Engineer: The target is a NifU family protein from a Nitrososphaeria archaeon.

Target sequence: MNPISLRTGMRLEEAVEKAIEEYNKYRGAVAEAKLLSINGDEVLLEISGTLCHTCGFVDYLEDFVYEMERVTSDYVASLKNYEQVGDNKFTVKYEVKKVKF

Starting minibinder sequence: PREFIIAQEEFEHIYNSDPEFRRIIDRVPPGRKRWEKLAPGGKYFLVVEVSPRDFERLMRLWREFRRRLREARQ

Predicted complex (target, then binder):
Amino acid sequence: MNPISLRTGMRLEEAVEKAIEEYNKYRGAVAEAKLLSINGDEVLLEISGTLCHTCGFVDYLEDFVYEMERVTSDYVASLKNYEQVGDNKFTVKYEVKKVKF
Amino acid sequence: PREFIIAQEEFEHIYNSDPEFRRIIDRVPPGRKRWEKLAPGGKYFLVVEVSPRDFERLMRLWREFRRRLREARQ
Repeated sequence: MNPISLRTGMRLEEAVEKAIEEYNKYRGAVAEAKLLSINGDEVLLEISGTLCHTCGFVDYLEDFVYEMERVTSDYVASLKNYEQVGDNKFTVKYEVKKVKF
Repeated sequence: PREFIIAQEEFEHIYNSDPEFRRIIDRVPPGRKRWEKLAPGGKYFLVVEVSPRDFERLMRLWREFRRRLREARQ
């Protein structure tokens, strides 16, 4: 089942903003995402919260990829790199590729 | 043994809703469970020392909980 309809024709910036909005709506007690930059095919987020100390933290970082998939069919994101930059904060890099058909 | 580490808010949801999770946690002796705080006034997380097998079970149950939350969005 696909509870959220896929959107087509959406710009990358719009898709990223929507994905972050969905991310925070459902995870805000444990993890919150903020956009740091979009540069070409690179999306850089700050993800912060108690997630940083849990055994499942990587799953929370991958959740942005899931939310991107939900909000658009035009782009596919993948987790590339992460760095803990504070006790409760990661800087996270995703690569985004435009889907070709 | 492995340390299973979970945010307080997630723990409270899963513990109160998943009997298998609860049984695993409840059989851990008090001396092998502790709450830790990120900073003064900050949020808590639970650290539980468990066997490698129980660690994998707890991780599976945690991932199942997260999947159910996603399904509830339907």

Analyst: All structures and outcomes here are computed predictions, untested by experiment.

Engineer: How does the binder change H13Q compare with the starting design?

Analyst: It probably outperforms it, and becomes the working design. Position 13 lies in the binder's first helix, where neither histidine nor glutamine keeps a steady contact with the target, so the contacts don't explain the gain.

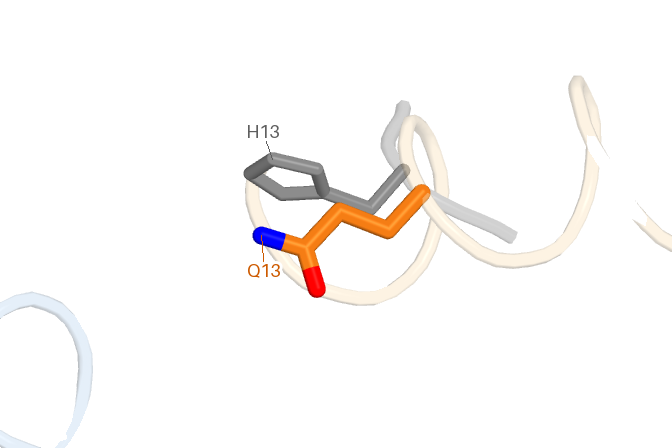
H13Q, with the old side chain gray and the new one orange; target residues, blue in close-ups, are too distant to appear here. Dashes in these pictures mark polar contacts in a single prediction; the description keeps to bonds found in a majority of the models.

Engineer: After G41N, how well does the binder bind?

Analyst: Probably far less well, so the working design stays as it is. This loop glycine has no lasting target contact, while asparagine grazes target A29 and T50. Binder F45 gains packing on target T50, but binder A7, E9 and L38 lose theirs on target V30, A29 and T50, respectively. The cost may lie in those surrounding shifts.

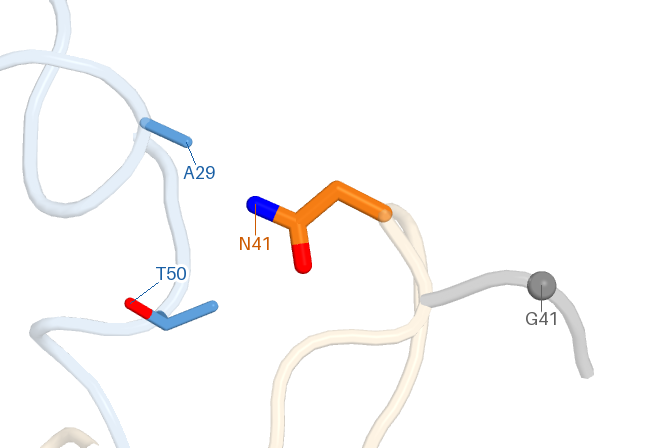
G41N beside target A29 and T50, with the old binder laid onto the new pose.

Engineer: Does I5D/A7M reduce affinity?

Analyst: Yes, predicted affinity falls, and neither change is kept. In the first strand, binder I5 rests against target H53, T54 and C55, with a backbone-to-backbone hydrogen bond to C55. Aspartate loses H53 and bonds to the C55 backbone through its side chain instead. Binder M7 meets target V30 as alanine does. Losing the backbone pairing may hurt, but the two changes aren't separated.

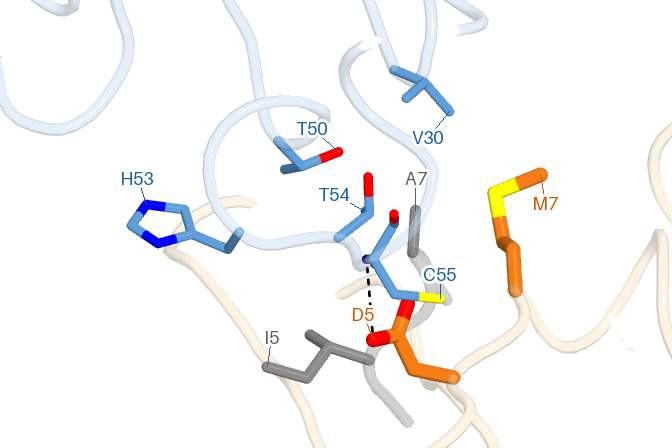
I5D/A7M with target V30, T50, H53, T54 and C55.

Engineer: Would R63Q be worth keeping for binding?

Analyst: No, predicted binding declines sharply. Binder R63, in the third helix, forms a salt bridge with target D59, whereas the shorter, neutral glutamine finds no stable partner. Binder R66 and R70 form bridges to that aspartate instead, apparently without making up the loss. This suggests that it matters which position supplies the positive charge.

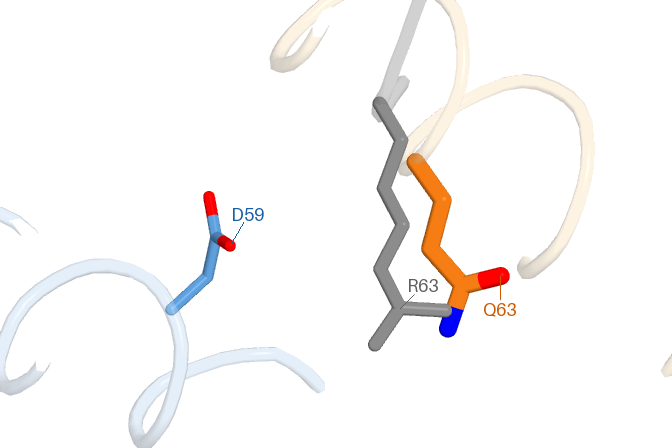
R63Q with target D59.

Engineer: Would A39E disrupt binding?

Analyst: No, modelled binding looks about the same, and the working design is unchanged. The alanine sits in a binder loop without a steady target contact, and glutamate only brushes target N88, which fits a small effect.

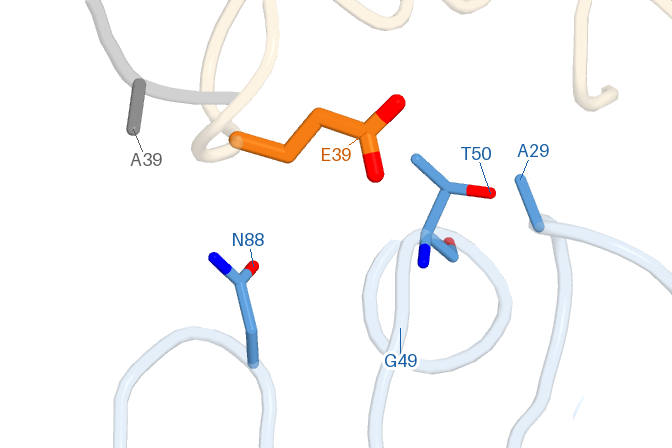
A39E with target A29, G49, T50 and N88.

Engineer: Is the L38K/W62F mutant a poorer binder than the working design?

Analyst: Yes, it is predicted to be far poorer and is set aside. Binder L38, in the second strand, lies against target T50, H53 and N88; lysine retains only H53. In the third helix, binder W62 covers target G56, D59 and Y60, while the smaller phenylalanine reaches only G56. The salt bridge from binder R63 to target D59 also disappears. Both changes shed packing, so neither can take the blame alone.

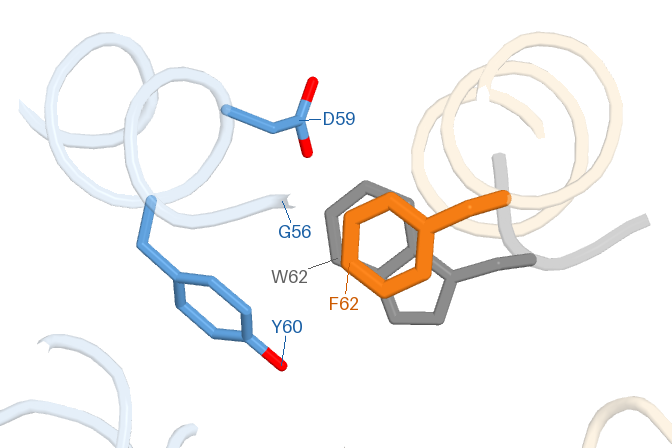
The W62F change with target G56, D59 and Y60.

Engineer: How does F4I compare with the working design?

Analyst: It probably underperforms by a wide margin, so F4 stays. This first-strand phenylalanine only skims target C55, yet the isoleucine mutant cannot be placed reliably on the target. So light a contact doesn't explain the loss; perhaps the ring supports the binder's own fold.

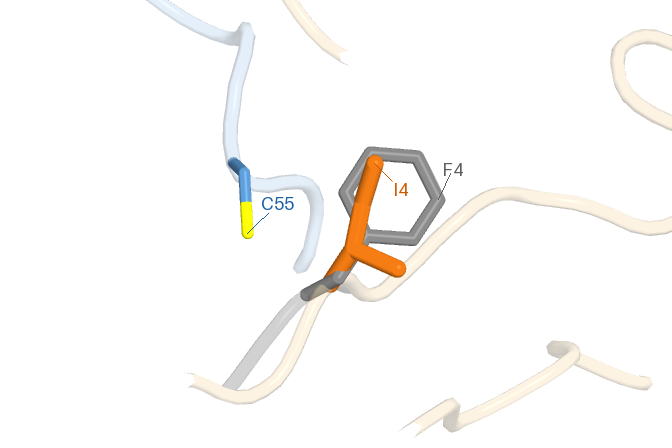
F4I with target C55.

Engineer: How well does the binder bind after R66P?

Analyst: Probably much less well, and the change is dropped. From the third helix, binder R66 hydrogen-bonds to the backbone of target D59 and forms a salt bridge with target D63. With proline, no dependable bound arrangement emerges. Proline cannot supply those interactions and also tends to distort helices, so either effect could contribute.

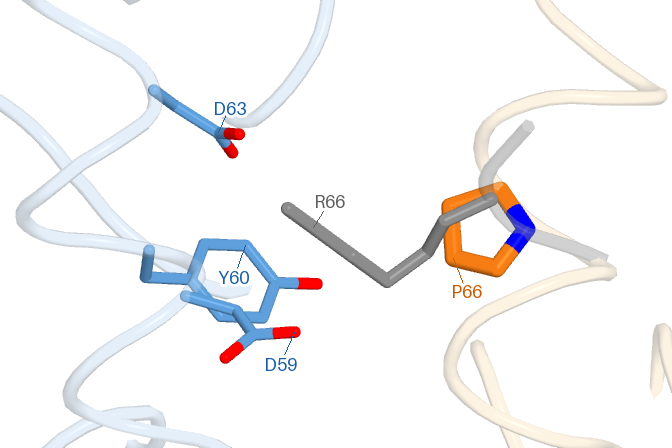
R66P laid onto the earlier design's pose, with target D59, Y60 and D63.

Engineer: Does R73V lower affinity?

Analyst: Yes, computed affinity drops steeply, so R73 stays. Near the end of the binder's third helix, this arginine forms salt bridges with target E22 and E67 and leans on target Y26 and R70, despite the nearby positive charges of target R27 and R70. The valine mutant's position on the target is uncertain. A short, neutral side chain presumably lacks the reach and charge that the glutamates favor.

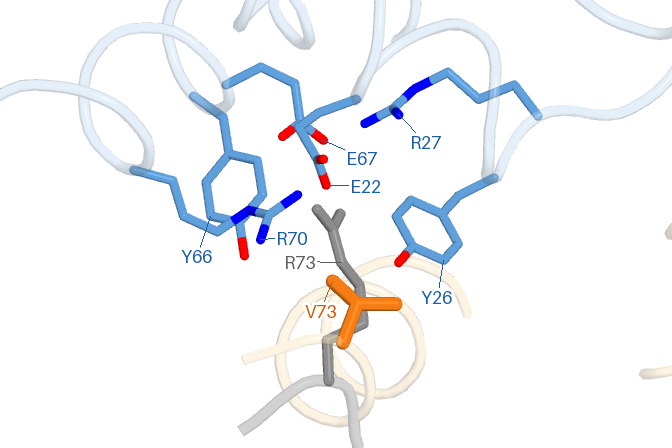
R73V with target E22, Y26, R27, Y66, E67 and R70.

Engineer: If F45A/W62F were adopted, would it be worth keeping?

Analyst: No, binding is expected to decline greatly. Binder F45, in the third strand, sits against target H53, a contact alanine loses. Binder F62 again holds target G56 but gives up D59 and Y60. Both mutants containing W62F fare badly, which casts suspicion on it, but each includes another change that removes packing.

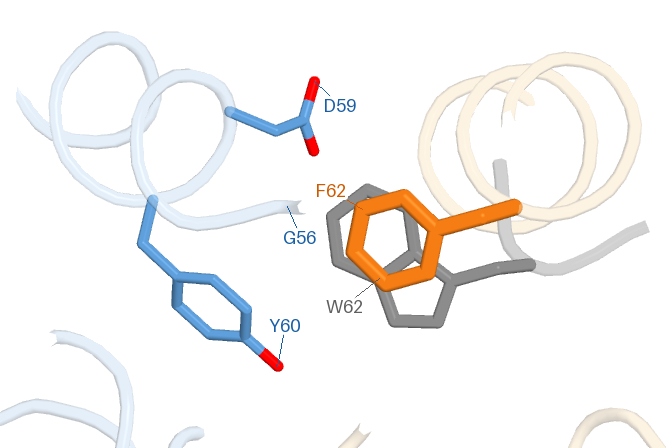
W62F, from the F45A/W62F mutant, with target G56, D59 and Y60.

Engineer: Would A7T/K43D disrupt binding?

Analyst: Yes, severe disruption is predicted, and neither change carries forward. Binder A7 nestles against target V30, whereas threonine only grazes target T50 and T54. In the third strand, binder K43 touches target A29 and T50 and hydrogen-bonds to the A29 backbone. Aspartate, shorter and unable to donate that bond, keeps only T50. Both changes withdraw from the target's A29 and V30 loop, so either may be responsible.

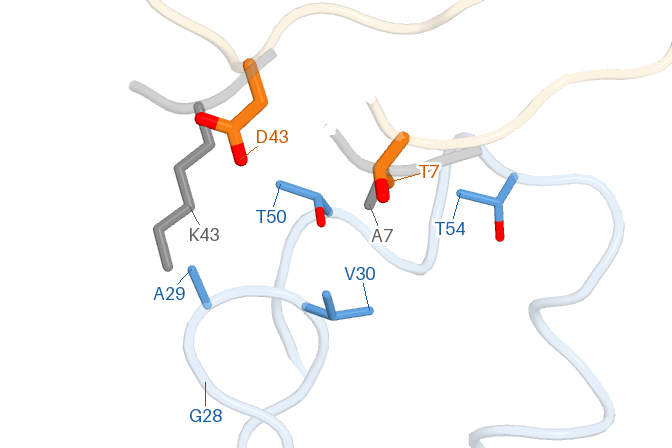
A7T/K43D with target G28, A29, V30, T50 and T54.

Engineer: Is the A39E/G41N mutant a poorer binder than the working design?

Analyst: No, it is predicted to bind better, and it becomes the working design, with H13Q retained. Neither original loop residue has a steady target contact. Binder E39 has none either, and N41 just brushes target N88. Alone, A39E is about neutral and G41N far worse, so the benefit belongs to the combination. The pair may reshape the loop, though the contacts don't establish why it helps.

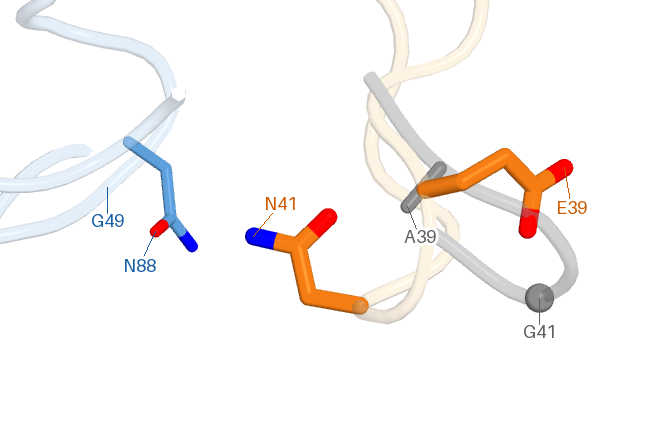
A39E/G41N with target G49 and N88.

Engineer: How does L38D compare with this working design?

Analyst: It probably outperforms it, and is carried forward. Leucine here packs against target T50, H53 and N88. Aspartate stays against T50 and H53 and adds hydrogen bonds to T50 and N88. Binder P40 now meets target N88 and binder F45 meets target T50, while binder I5 loses target H53 and binder K43 loses target T50. A shorter side chain may let this region settle more comfortably against the target.

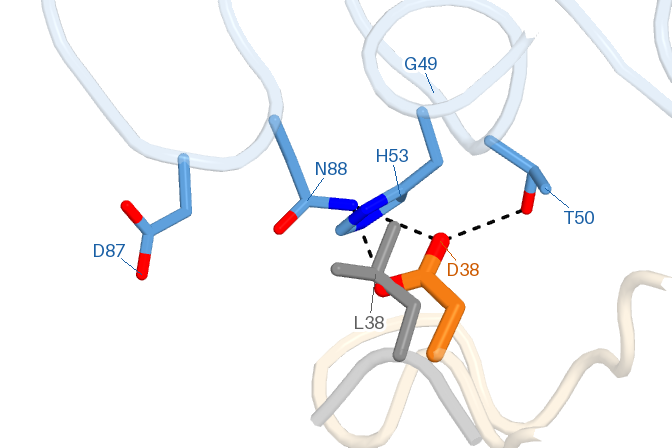
L38D with target G49, T50, H53, D87 and N88.

Engineer: After E9F, how well does the binder bind?

Analyst: Probably about as well as before, so E9 stays. In the binder's first helix, glutamate scarcely reaches target A29, while phenylalanine rests against it. Binder R66 also gains packing on target D59. The added contact brings no clear predicted benefit.

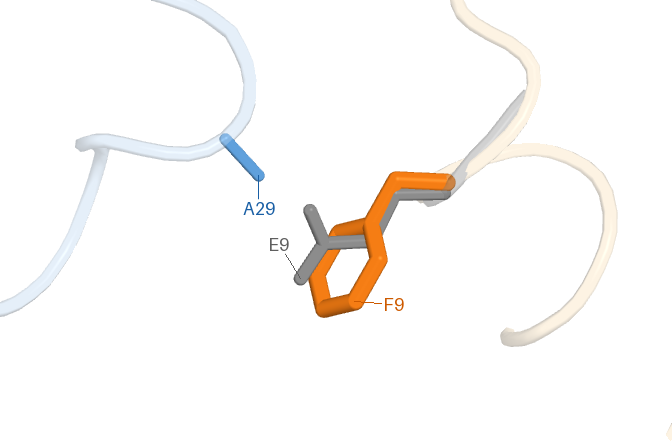
E9F with target A29.

Engineer: Does R66L reduce affinity?

Analyst: Yes, predicted affinity falls a long way, and R66 is retained. Leucine can reproduce neither arginine's hydrogen bond to the target D59 backbone nor its salt bridge with target D63, and the mutant has no trustworthy placement. Since leucine suits helices yet fails as proline does, the loss of arginine's polar interactions is the likelier shared cause.

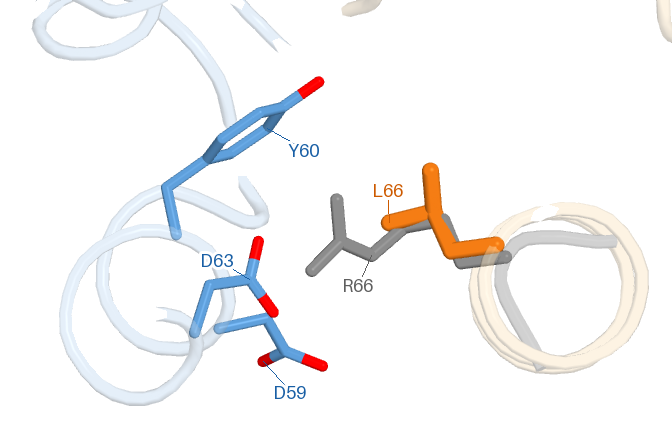
R66L laid onto the earlier design's pose, with target D59, Y60 and D63.

Engineer: Would D38V be worth adopting for binding?

Analyst: Not especially; predicted binding barely changes, so D38 stays. Valine keeps the contact with target H53 but loses the packing on T50 and the hydrogen bonds to T50 and N88. Meanwhile, binder A7 reaches target T50 and the backbone of binder E39 bonds to target N88, which may compensate. Aspartate's hydrogen bonds therefore look dispensable, and being smaller than leucine may matter more.

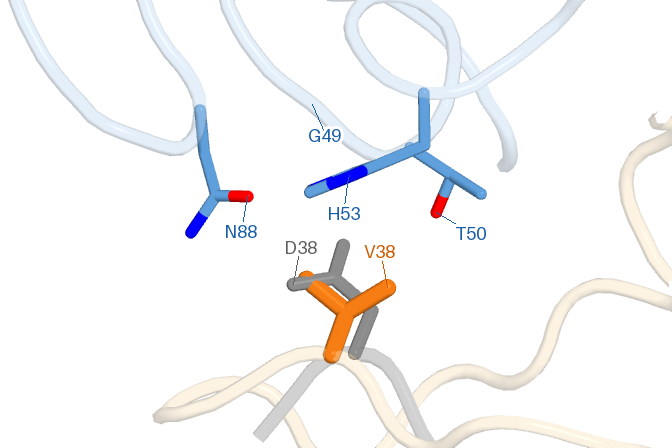
D38V with target G49, T50, H53 and N88.

Engineer: Would E10Y disrupt binding?

Analyst: Yes, modelled binding is badly disrupted, so E10 stays. This glutamate in the binder's first helix lies against target Y60 and hydrogen-bonds to it. With tyrosine, no convincing complex is predicted. The bulky ring may not fit where a carboxylate can accept a bond from the target's hydroxyl.

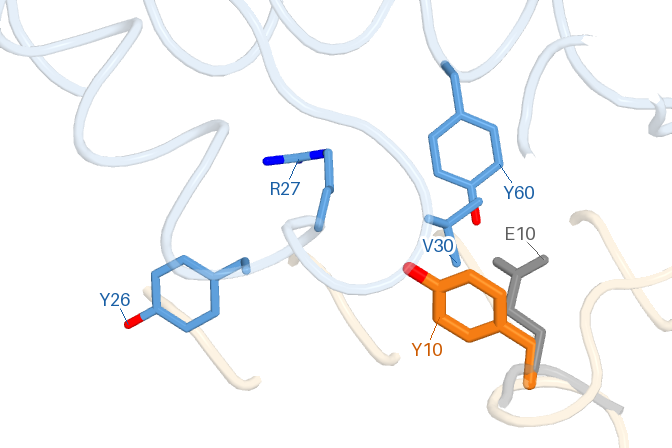
E10Y laid onto the earlier design's pose, with target Y26, R27, V30 and Y60.

Engineer: Which design ranks best overall?

Analyst: The one carrying H13Q/L38D/A39E/G41N. It ranks far above the start, and its interface is predicted with confidence.

Final sequence: PREFIIAQEEFEQIYNSDPEFRRIIDRVPPGRKRWEKDEPNGKYFLVVEVSPRDFERLMRLWREFRRRLREARQ

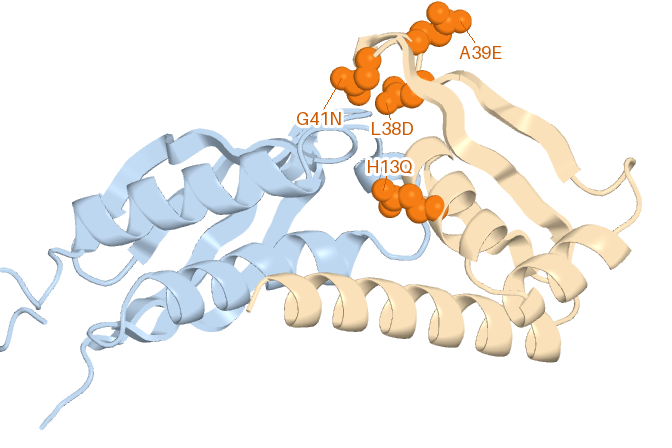
The final complex, with the target pale blue, the binder pale orange and the side chains that differ from the start as orange spheres.

Engineer: What does this target want from a binder?

Analyst: The predictions favor arginines along the binder's third helix, facing the target's acidic residues: R63 to target D59, R66 to target D63, and R73 to target E22 and E67. Every replacement tried for them is very costly. They also favor glutamate over tyrosine at binder position 10, facing target Y60, and phenylalanine over isoleucine at position 4.

Around these, binder W62 spreads a large ring over target G56, D59 and Y60, and binder I5 pairs its backbone with target C55. The small A7 and long K43 of the binder meet target V30 and A29, and aromatic F45 covers target T50 and H53. Support for those side chains comes only from paired changes, so it is less certain. Binder F55 and M59 also contact target C55, and binder R70 contacts target Y66, but none is varied.

Near target T50, H53 and N88, the predictions favor a compact residue at binder position 38, either aspartate or valine, with E39 and N41 together in the adjoining loop. Binder Q13 is favored for reasons the contacts don't show. The predictions argue against removing the charge at binder positions 63, 66 or 73, shrinking F45 and W62 together, or introducing N41 without E39.